Q: What is the starting design, and how does it sit on its target?

The target is a bacterial [ribosomal protein bS18]-alanine N-acetyltransferase: MIVPISKEKISEILEIEHESYSLPWSERMFLAEFENELGISFGYEVNGKLVGFIFAWMIFEDIHINNIAVAQAERRKGIGRKLLEHTFNEVRKKGVTKAMLEVRPSNKAALELYSQYGFKLMSVRKKYYTDTNEDALILIAELNR

The starting design is a 63-residue minibinder: DKFIDDLLEAQKVLVSLAKDPKSAFEKRVERFEELMSRLKKNNKNGYGEIIFDEFIYKKILSY

Co-folded model of the target and the binder:
Amino acid sequence: MIVPISKEKISEILEIEHESYSLPWSERMFLAEFENELGISFGYEVNGKLVGFIFAWMIFEDIHINNIAVAQAERRKGIGRKLLEHTFNEVRKKGVTKAMLEVRPSNKAALELYSQYGFKLMSVRKKYYTDTNEDALILIAELNR
Amino acid sequence: DKFIDDLLEAQKVLVSLAKDPKSAFEKRVERFEELMSRLKKNNKNGYGEIIFDEFIYKKILSY
Repeated sequence: MIVPISKEKISEILEIEHESYSLPWSERMFLAEFENELGISFGYEVNGKLVGFIFAWMIFEDIHINNIAVAQAERRKGIGRKLLEHTFNEVRKKGVTKAMLEVRPSNKAALELYSQYGFKLMSVRKKYYTDTNEDALILIAELNR
Repeated sequence: DKFIDDLLEAQKVLVSLAKDPKSAFEKRVERFEELMSRLKKNNKNGYGEIIFDEFIYKKILSY
């Protein structure tokens, strides 16, 4: 179920990250998130095994979602939705009113998920992703209390 | 990796600007801008954190 993540899960985090992204975060980037004073993170566990995570920064009235992933074998089970929903519920309690993220247009599953939570296009960074020459879509959502 | 070094340092400086708006603020601003200039030139992997680091930075400066 939904749990706090600790750095002792780093090898499971890296396994999920490397199967999820062509341009994965490094171990150093994940370890830095645990030391970051603005950082908030949650995991999804099944039988004590981490199968999904979310890493975000909470600053002022905003949350910036930096990385969200679900293990390939566990996809299409609503885990990404549960991680996102739990995170929003927690940060609303702390006065957060807006959420922001970036996404590739080709990531249709993520776009479908984000549209369900009121994410709308705010801006586009043309040809931002150098591996595919895709734009980066910057999405923003207003969070209800 | 020098790019990762710069990215993580820029993020630490940015967090420090958000948390402490007084101590050596202008020096930390200069350092952050130097790091962001290098990161923008060298971002071969398209790390989205650079986009949000700029948004947060501009918001800090507007307060």

A: The structures and binding outcomes here are all in silico predictions, not measurements. The binder's first helix lies along target R28, M29, A32, L38 and W57. A loop spanning binder N43 to Y47 meets target L23, W25, Y128 and T130. The third helix covers a largely hydrophobic surface that includes target W57, I59, F60, M100 and I138. Each mutant is compared with the reference, the best design so far, which is initially this one.

Q: What does L7Y+L8V do in the binder's first helix?

A: It leaves predicted binding about the same. Tyrosine rests on target M29 as leucine does, while the shorter valine keeps target A32 but loses R28. The pose shifts, with binder Q11 gaining a hydrogen bond to target E33 and binder E49 losing one to W25. The reference stays.

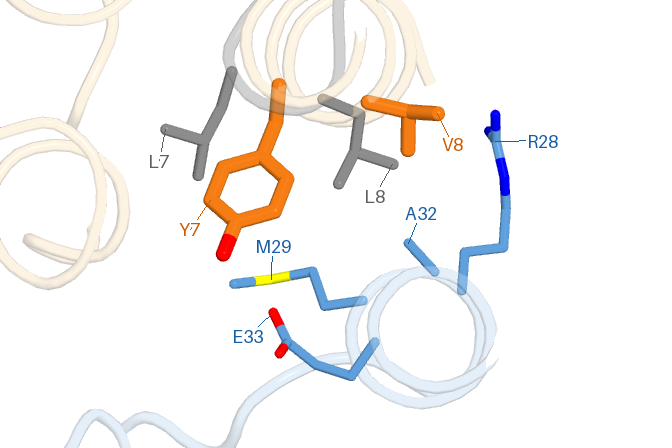
L7Y+L8V is shown near target R28, M29, A32 and E33, with old side chains gray, new ones orange and target residues blue. Throughout, dashed lines are the polar contacts of just the one model drawn; the description keeps to bonds found in a majority of the models.

Q: And I4T+Y47I?

A: This mutant underperforms in silico and is dropped. In the first helix, threonine keeps target R28 but loses M29. In the loop, isoleucine touches target L23, giving up tyrosine's packing on W25 and M29 and its backbone hydrogen bond to Y128. Thinner cover over M29 may matter, but neither replacement is isolated.

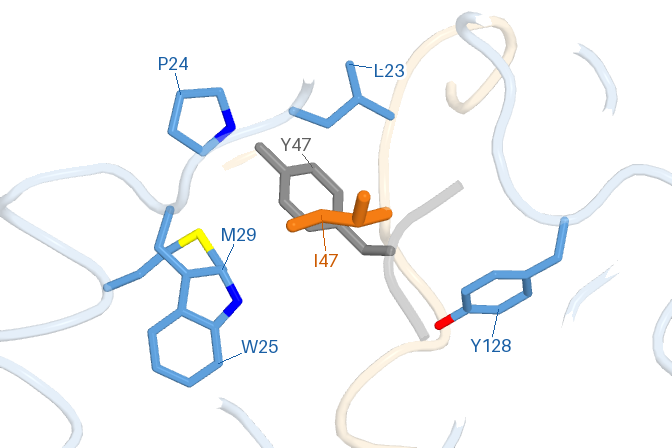
Y47I is shown with target L23, P24, W25, M29 and Y128.

Q: How does Q11I+I56Q fare?

A: It brings a large predicted loss and is discarded. In the reference, binder Q11 and I56 meet target W57 from different helices, and I56 also packs against target I59 and H64. The mutant has no reliable pose, so its contacts are unknown. Placing a polar amide on that hydrophobic patch is a plausible cause, though Q11I could contribute.

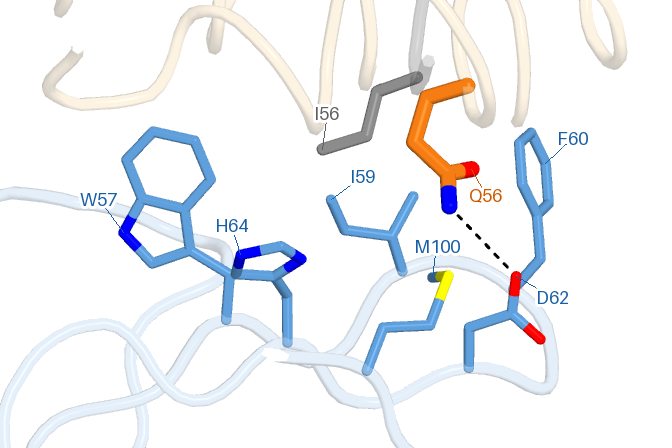
I56Q is shown with target W57, I59, F60, D62, H64 and M100.

Q: What about D53F+Y63H, toward the binder's C-terminus?

A: The modelled interaction gets stronger, and this becomes the reference. Aspartate in the third helix hardly reaches target W57, whereas phenylalanine packs against it. The terminal histidine keeps tyrosine's contact with target F60. Binder F52 also trades target M100 and L101 for W57 and N66. Exchanging a charge for a nonpolar ring beside tryptophan is the likelier explanation, although the replacements come together.

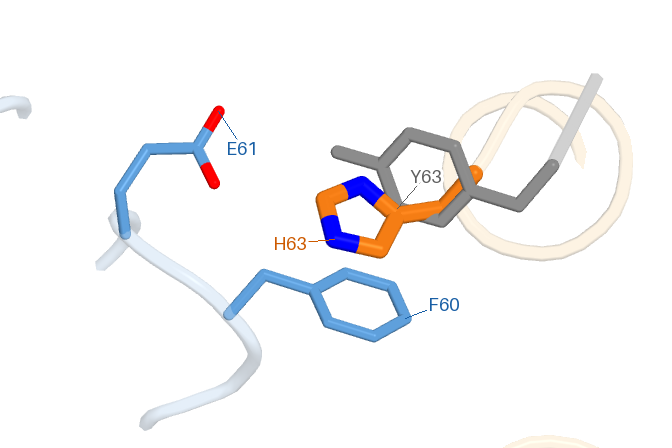
Y63H is shown beside target F60 and E61.

Q: What happens with V15I+Y47I?

A: The prediction hardly moves, so neither is kept. The larger isoleucine at binder position 15 adds target N36 to its contacts with L38 and W57. Position 47 loses target M29 but this time retains the backbone hydrogen bond to Y128. That may be why Y47I is tolerated here, though its partner and the reference both differ from before.

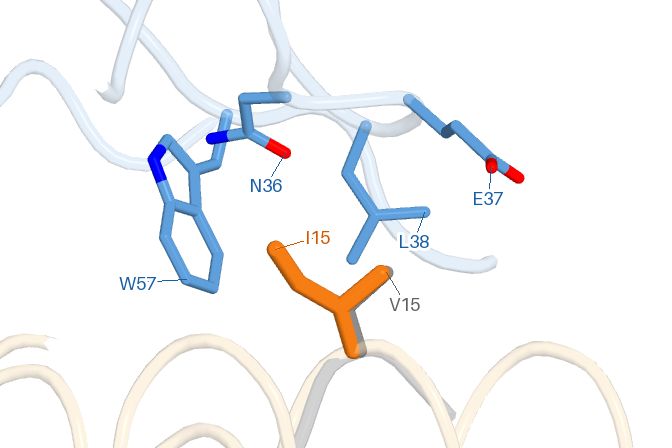
V15I is shown with target N36, E37, L38 and W57.

Q: Does I4V alone change anything?

A: It comes out level with the reference and is not retained. Both residues pack on target R28 from the start of the first helix, so isoleucine's extra carbon seems dispensable here.

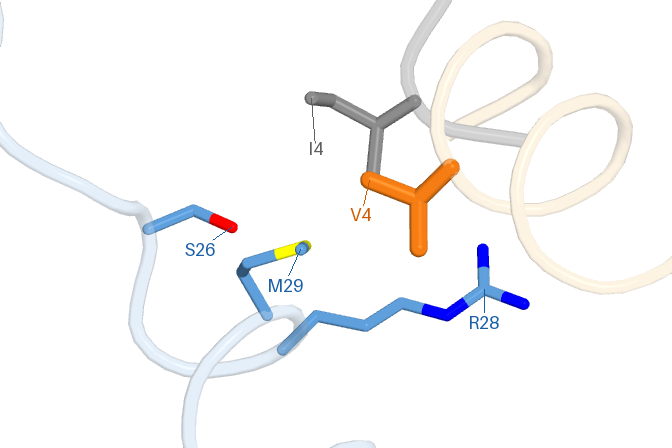
I4V is shown near target S26, R28 and M29.

Q: What is the result of A18L+I56L?

A: The pair is predicted to weaken binding and is set aside. Binder A18 only grazes target L38 and I59, while leucine packs on both and on F60. At position 56, leucine keeps target W57 and I59. However, binder L14 and V15 lose W57. The added bulk may push the first helix off that tryptophan, or position 56 may prefer isoleucine's shape.

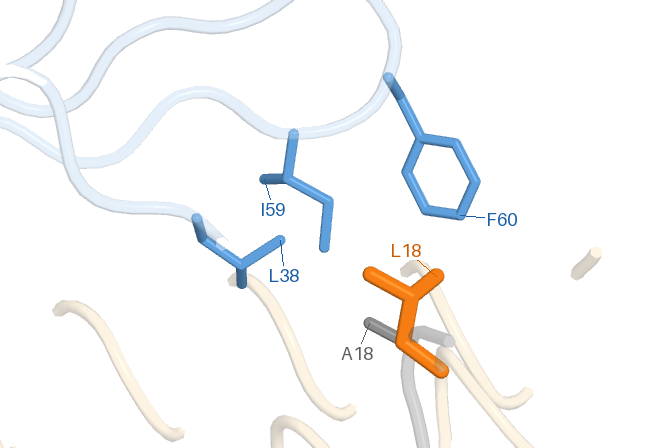
A18L is shown against target L38, I59 and F60.

Q: And D1E+L7Y?

A: There is no appreciable predicted change, and the reference stands. Either acid at the binder's N-terminus only brushes target R28. Tyrosine again takes over leucine's contact with target M29, suggesting that position 7 has room for a ring but gains little from it.

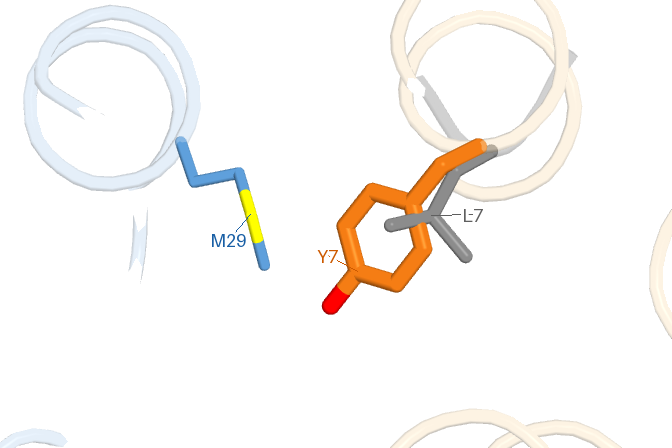
L7Y is shown beside target M29.

Q: What does N45G+E49Q do?

A: It outperforms the reference in silico and replaces it. Binder N45 packs on target L23, whereas glycine lies lightly against L23, Y128, Y129 and T130. In the third helix, glutamine keeps the packing on target W25 without glutamate's hydrogen bond. Binder Y47 gains target L23, and I56 regains H64. Glycine may let the loop settle, and a neutral amide may be easier to bury than a charge, but their shares cannot be separated.

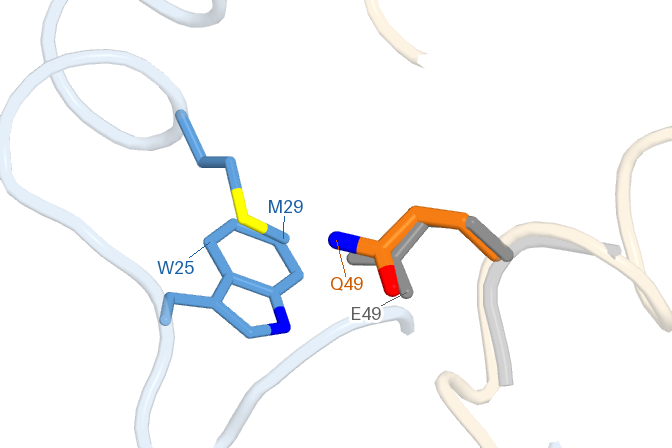
E49Q is shown with target W25 and M29.

Q: How about D5E+F53L?

A: Predicted binding holds steady, and the reference is unchanged. Glutamate preserves the first helix's salt bridge to target R28, and leucine still packs on target W57, although the pose shifts. Position 53 may therefore need a hydrophobic side chain without requiring an aromatic one.

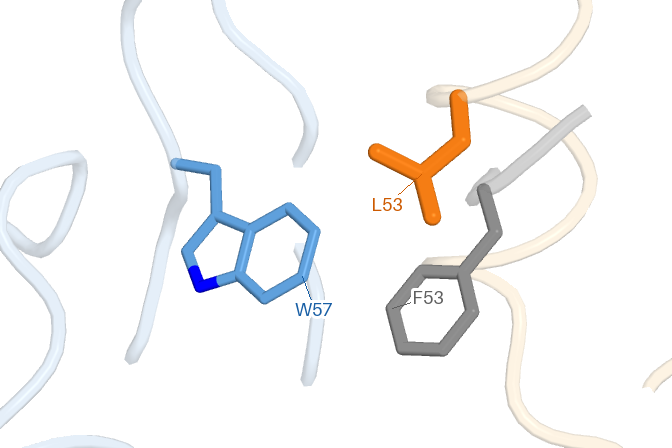
F53L is shown against target W57.

Q: What comes of K44L+G45T in the binder's loop?

A: The mutant falls far behind in the prediction and is discarded. Leucine retains the backbone hydrogen bond to target T130. Threonine skims target L23 and T130, but no longer Y128 or Y129. These modest local changes do not explain so large a loss. A branched residue may strain a turn that suits glycine, and losing lysine may also cost something.

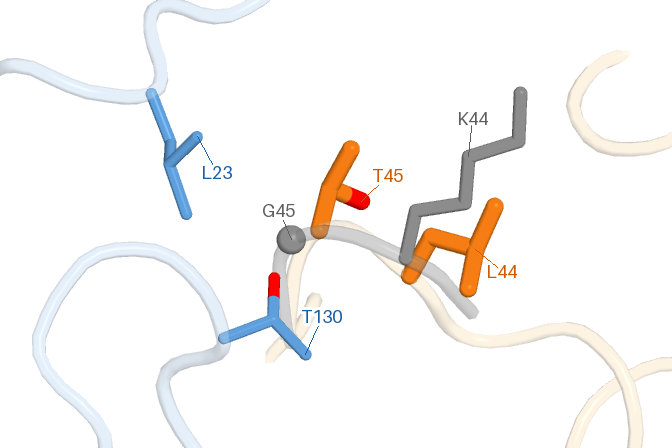
K44L+G45T is shown near target L23 and T130.

Q: And D1E+K44Y?

A: The modelled interaction gets weaker, so neither is carried forward. Binder position 1 still just grazes target R28, while tyrosine at 44 loses the backbone hydrogen bond to target T130. Since D1E appears earlier in a neutral pair, K44Y is the likelier cause, perhaps because its ring displaces the loop.

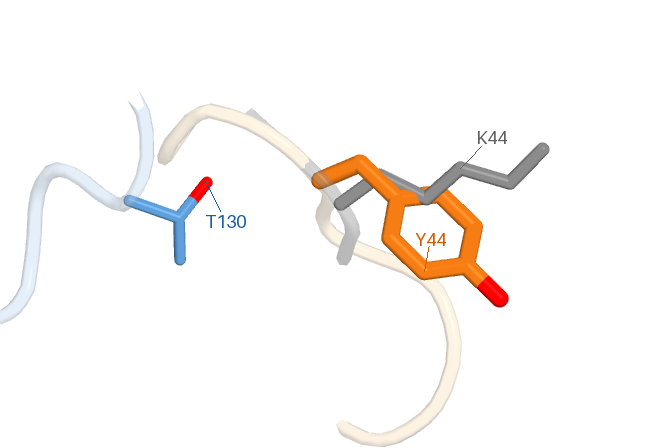
K44Y is shown beside target T130.

Q: What does F55I do by itself?

A: It makes no real difference in silico and is not kept. Phenylalanine in the third helix packs on target M100, M122 and I138, whereas isoleucine reaches only M100. Elsewhere, binder G45 gains a backbone hydrogen bond to target T130, and binder K59 loses its salt bridge to E61. The ring's broad coverage appears unnecessary.

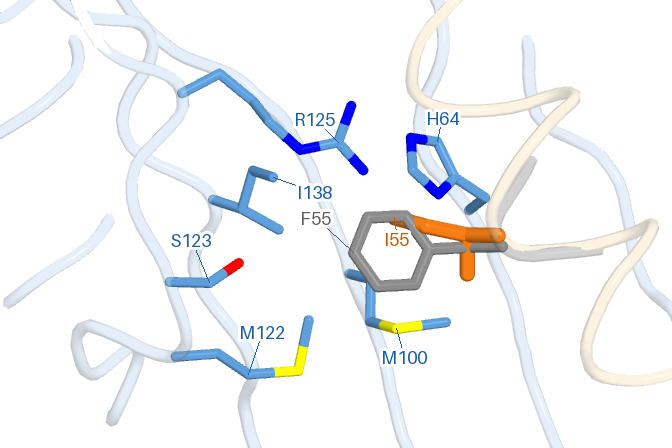
F55I is shown with target H64, M100, M122, R125 and I138.

Q: What about Q11R+A18G in the first helix?

A: The prediction is essentially a tie, leaving the reference in place. Arginine keeps target W57, adds L38 and hydrogen bonds to N36 in place of E33. Glycine gives up alanine's packing on target I59. As the pose shifts, binder L7 and L8 move onto target W57, so this helix seems to have more than one comparable seating.

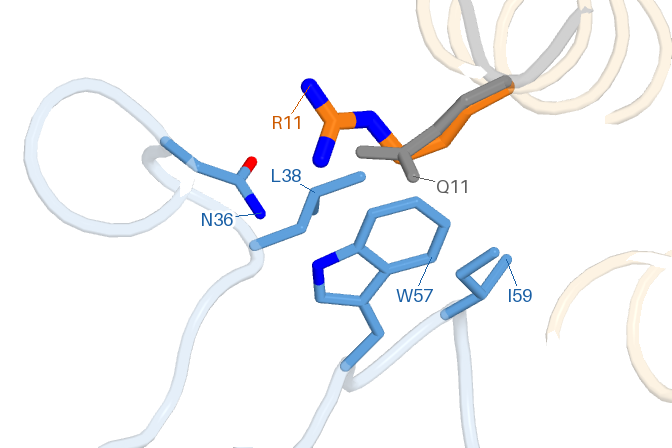
Q11R is shown with target N36, L38, W57 and I59, with the old binder laid onto the new pose.

Q: How does F52L+I56H turn out?

A: It gives a predicted loss and is dropped. Leucine at binder position 52 keeps target W57 and exchanges N66 for H64. Histidine at 56 keeps target I59 but loses W57 and H64. Glutamine, leucine and histidine at 56 all appear in losing pairs, which suggests that isoleucine fits especially well, though none is isolated.

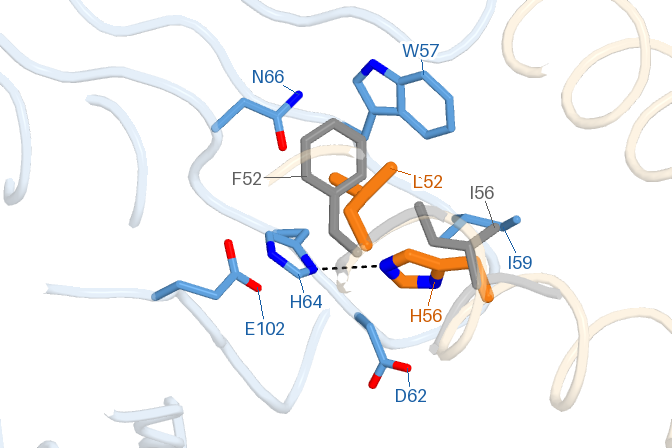
F52L+I56H is shown with target W57, I59, H64 and N66.

Q: And F55Q alone?

A: It is predicted to strengthen binding and becomes the reference. Glutamine keeps target M100 and I138 while releasing M122. Binder G45 gains a backbone hydrogen bond to target T130, Y47 bonds to the backbone of target P24, and Q49 reaches target M29. F55I also gains the T130 bond without improving, so that bond alone seems insufficient. A flexible, polar-tipped side chain may better suit this spot near target E102 and R125.

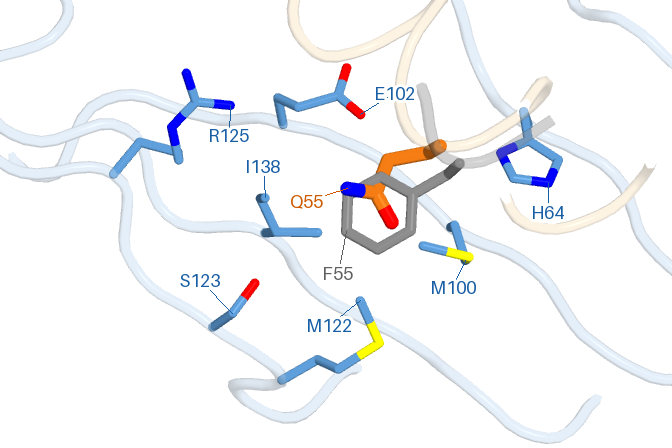
F55Q is shown with target M100, E102, M122, R125 and I138.

Q: What does F52M+H63R do?

A: Modelled binding stays much as it is, and neither replacement is adopted. Methionine keeps target W57, H64 and N66 but loses I65. The terminal arginine retains target F60 and adds a salt bridge to E61. Meanwhile, binder Q55 loses target M100 and I138, which may offset the new charge pair.

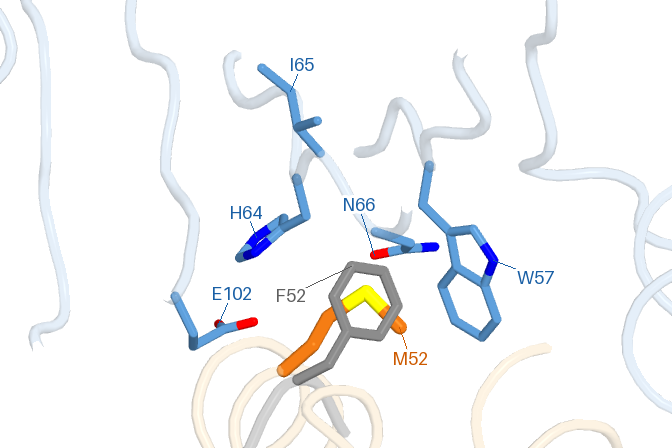
F52M is shown with target W57, H64, I65, N66 and E102.

Q: Which design is best overall?

A: It carries N45G+E49Q+D53F+F55Q+Y63H and comes out far ahead of the start in the prediction, with a confidently modelled interface.

Its sequence is: DKFIDDLLEAQKVLVSLAKDPKSAFEKRVERFEELMSRLKKNNKGGYGQIIFFEQIYKKILSH

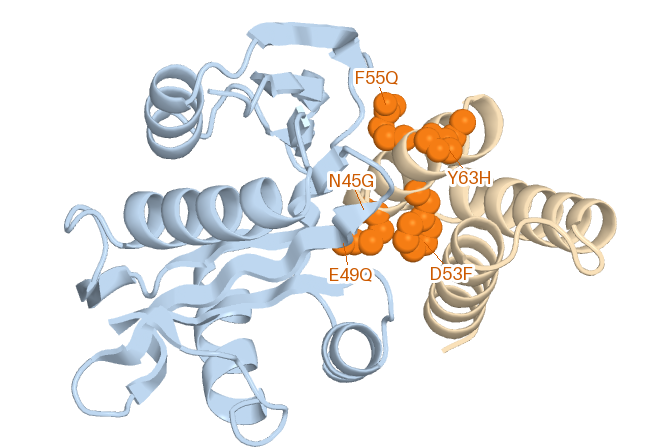
The final complex is shown with the target pale blue, the binder pale orange and side chains that differ from the start as orange spheres.

Q: What does this target want from a binder?

A: The predictions favor hydrophobic cover around target W57, supplied by binder L14, V15, F52, F53 and I56. Isoleucine looks safest at 56, while methionine at 52 and leucine at 53 appear tolerated. In the first helix, nonpolar residues at 4, 7 and 8 cover target M29, an acid at 5 pairs with target R28, and a long polar residue suits 11.

In the loop, the predictions favor binder K44, G45 and Y47, with backbone hydrogen bonds to target T130 and Y128. In the third helix, they favor glutamine at 49 against target W25 and at 55 against target M100 and I138. Binder I51 packs on target Y128 and I138, while binder E54 and K59 pair with target R125 and E61/D62 respectively.

Changes to avoid, all inferred from paired replacements, are polar residues at binder position 56, extra bulk at 18, leucine or tyrosine at 44, threonine at 45, and probably a return to acids at 49 and 53.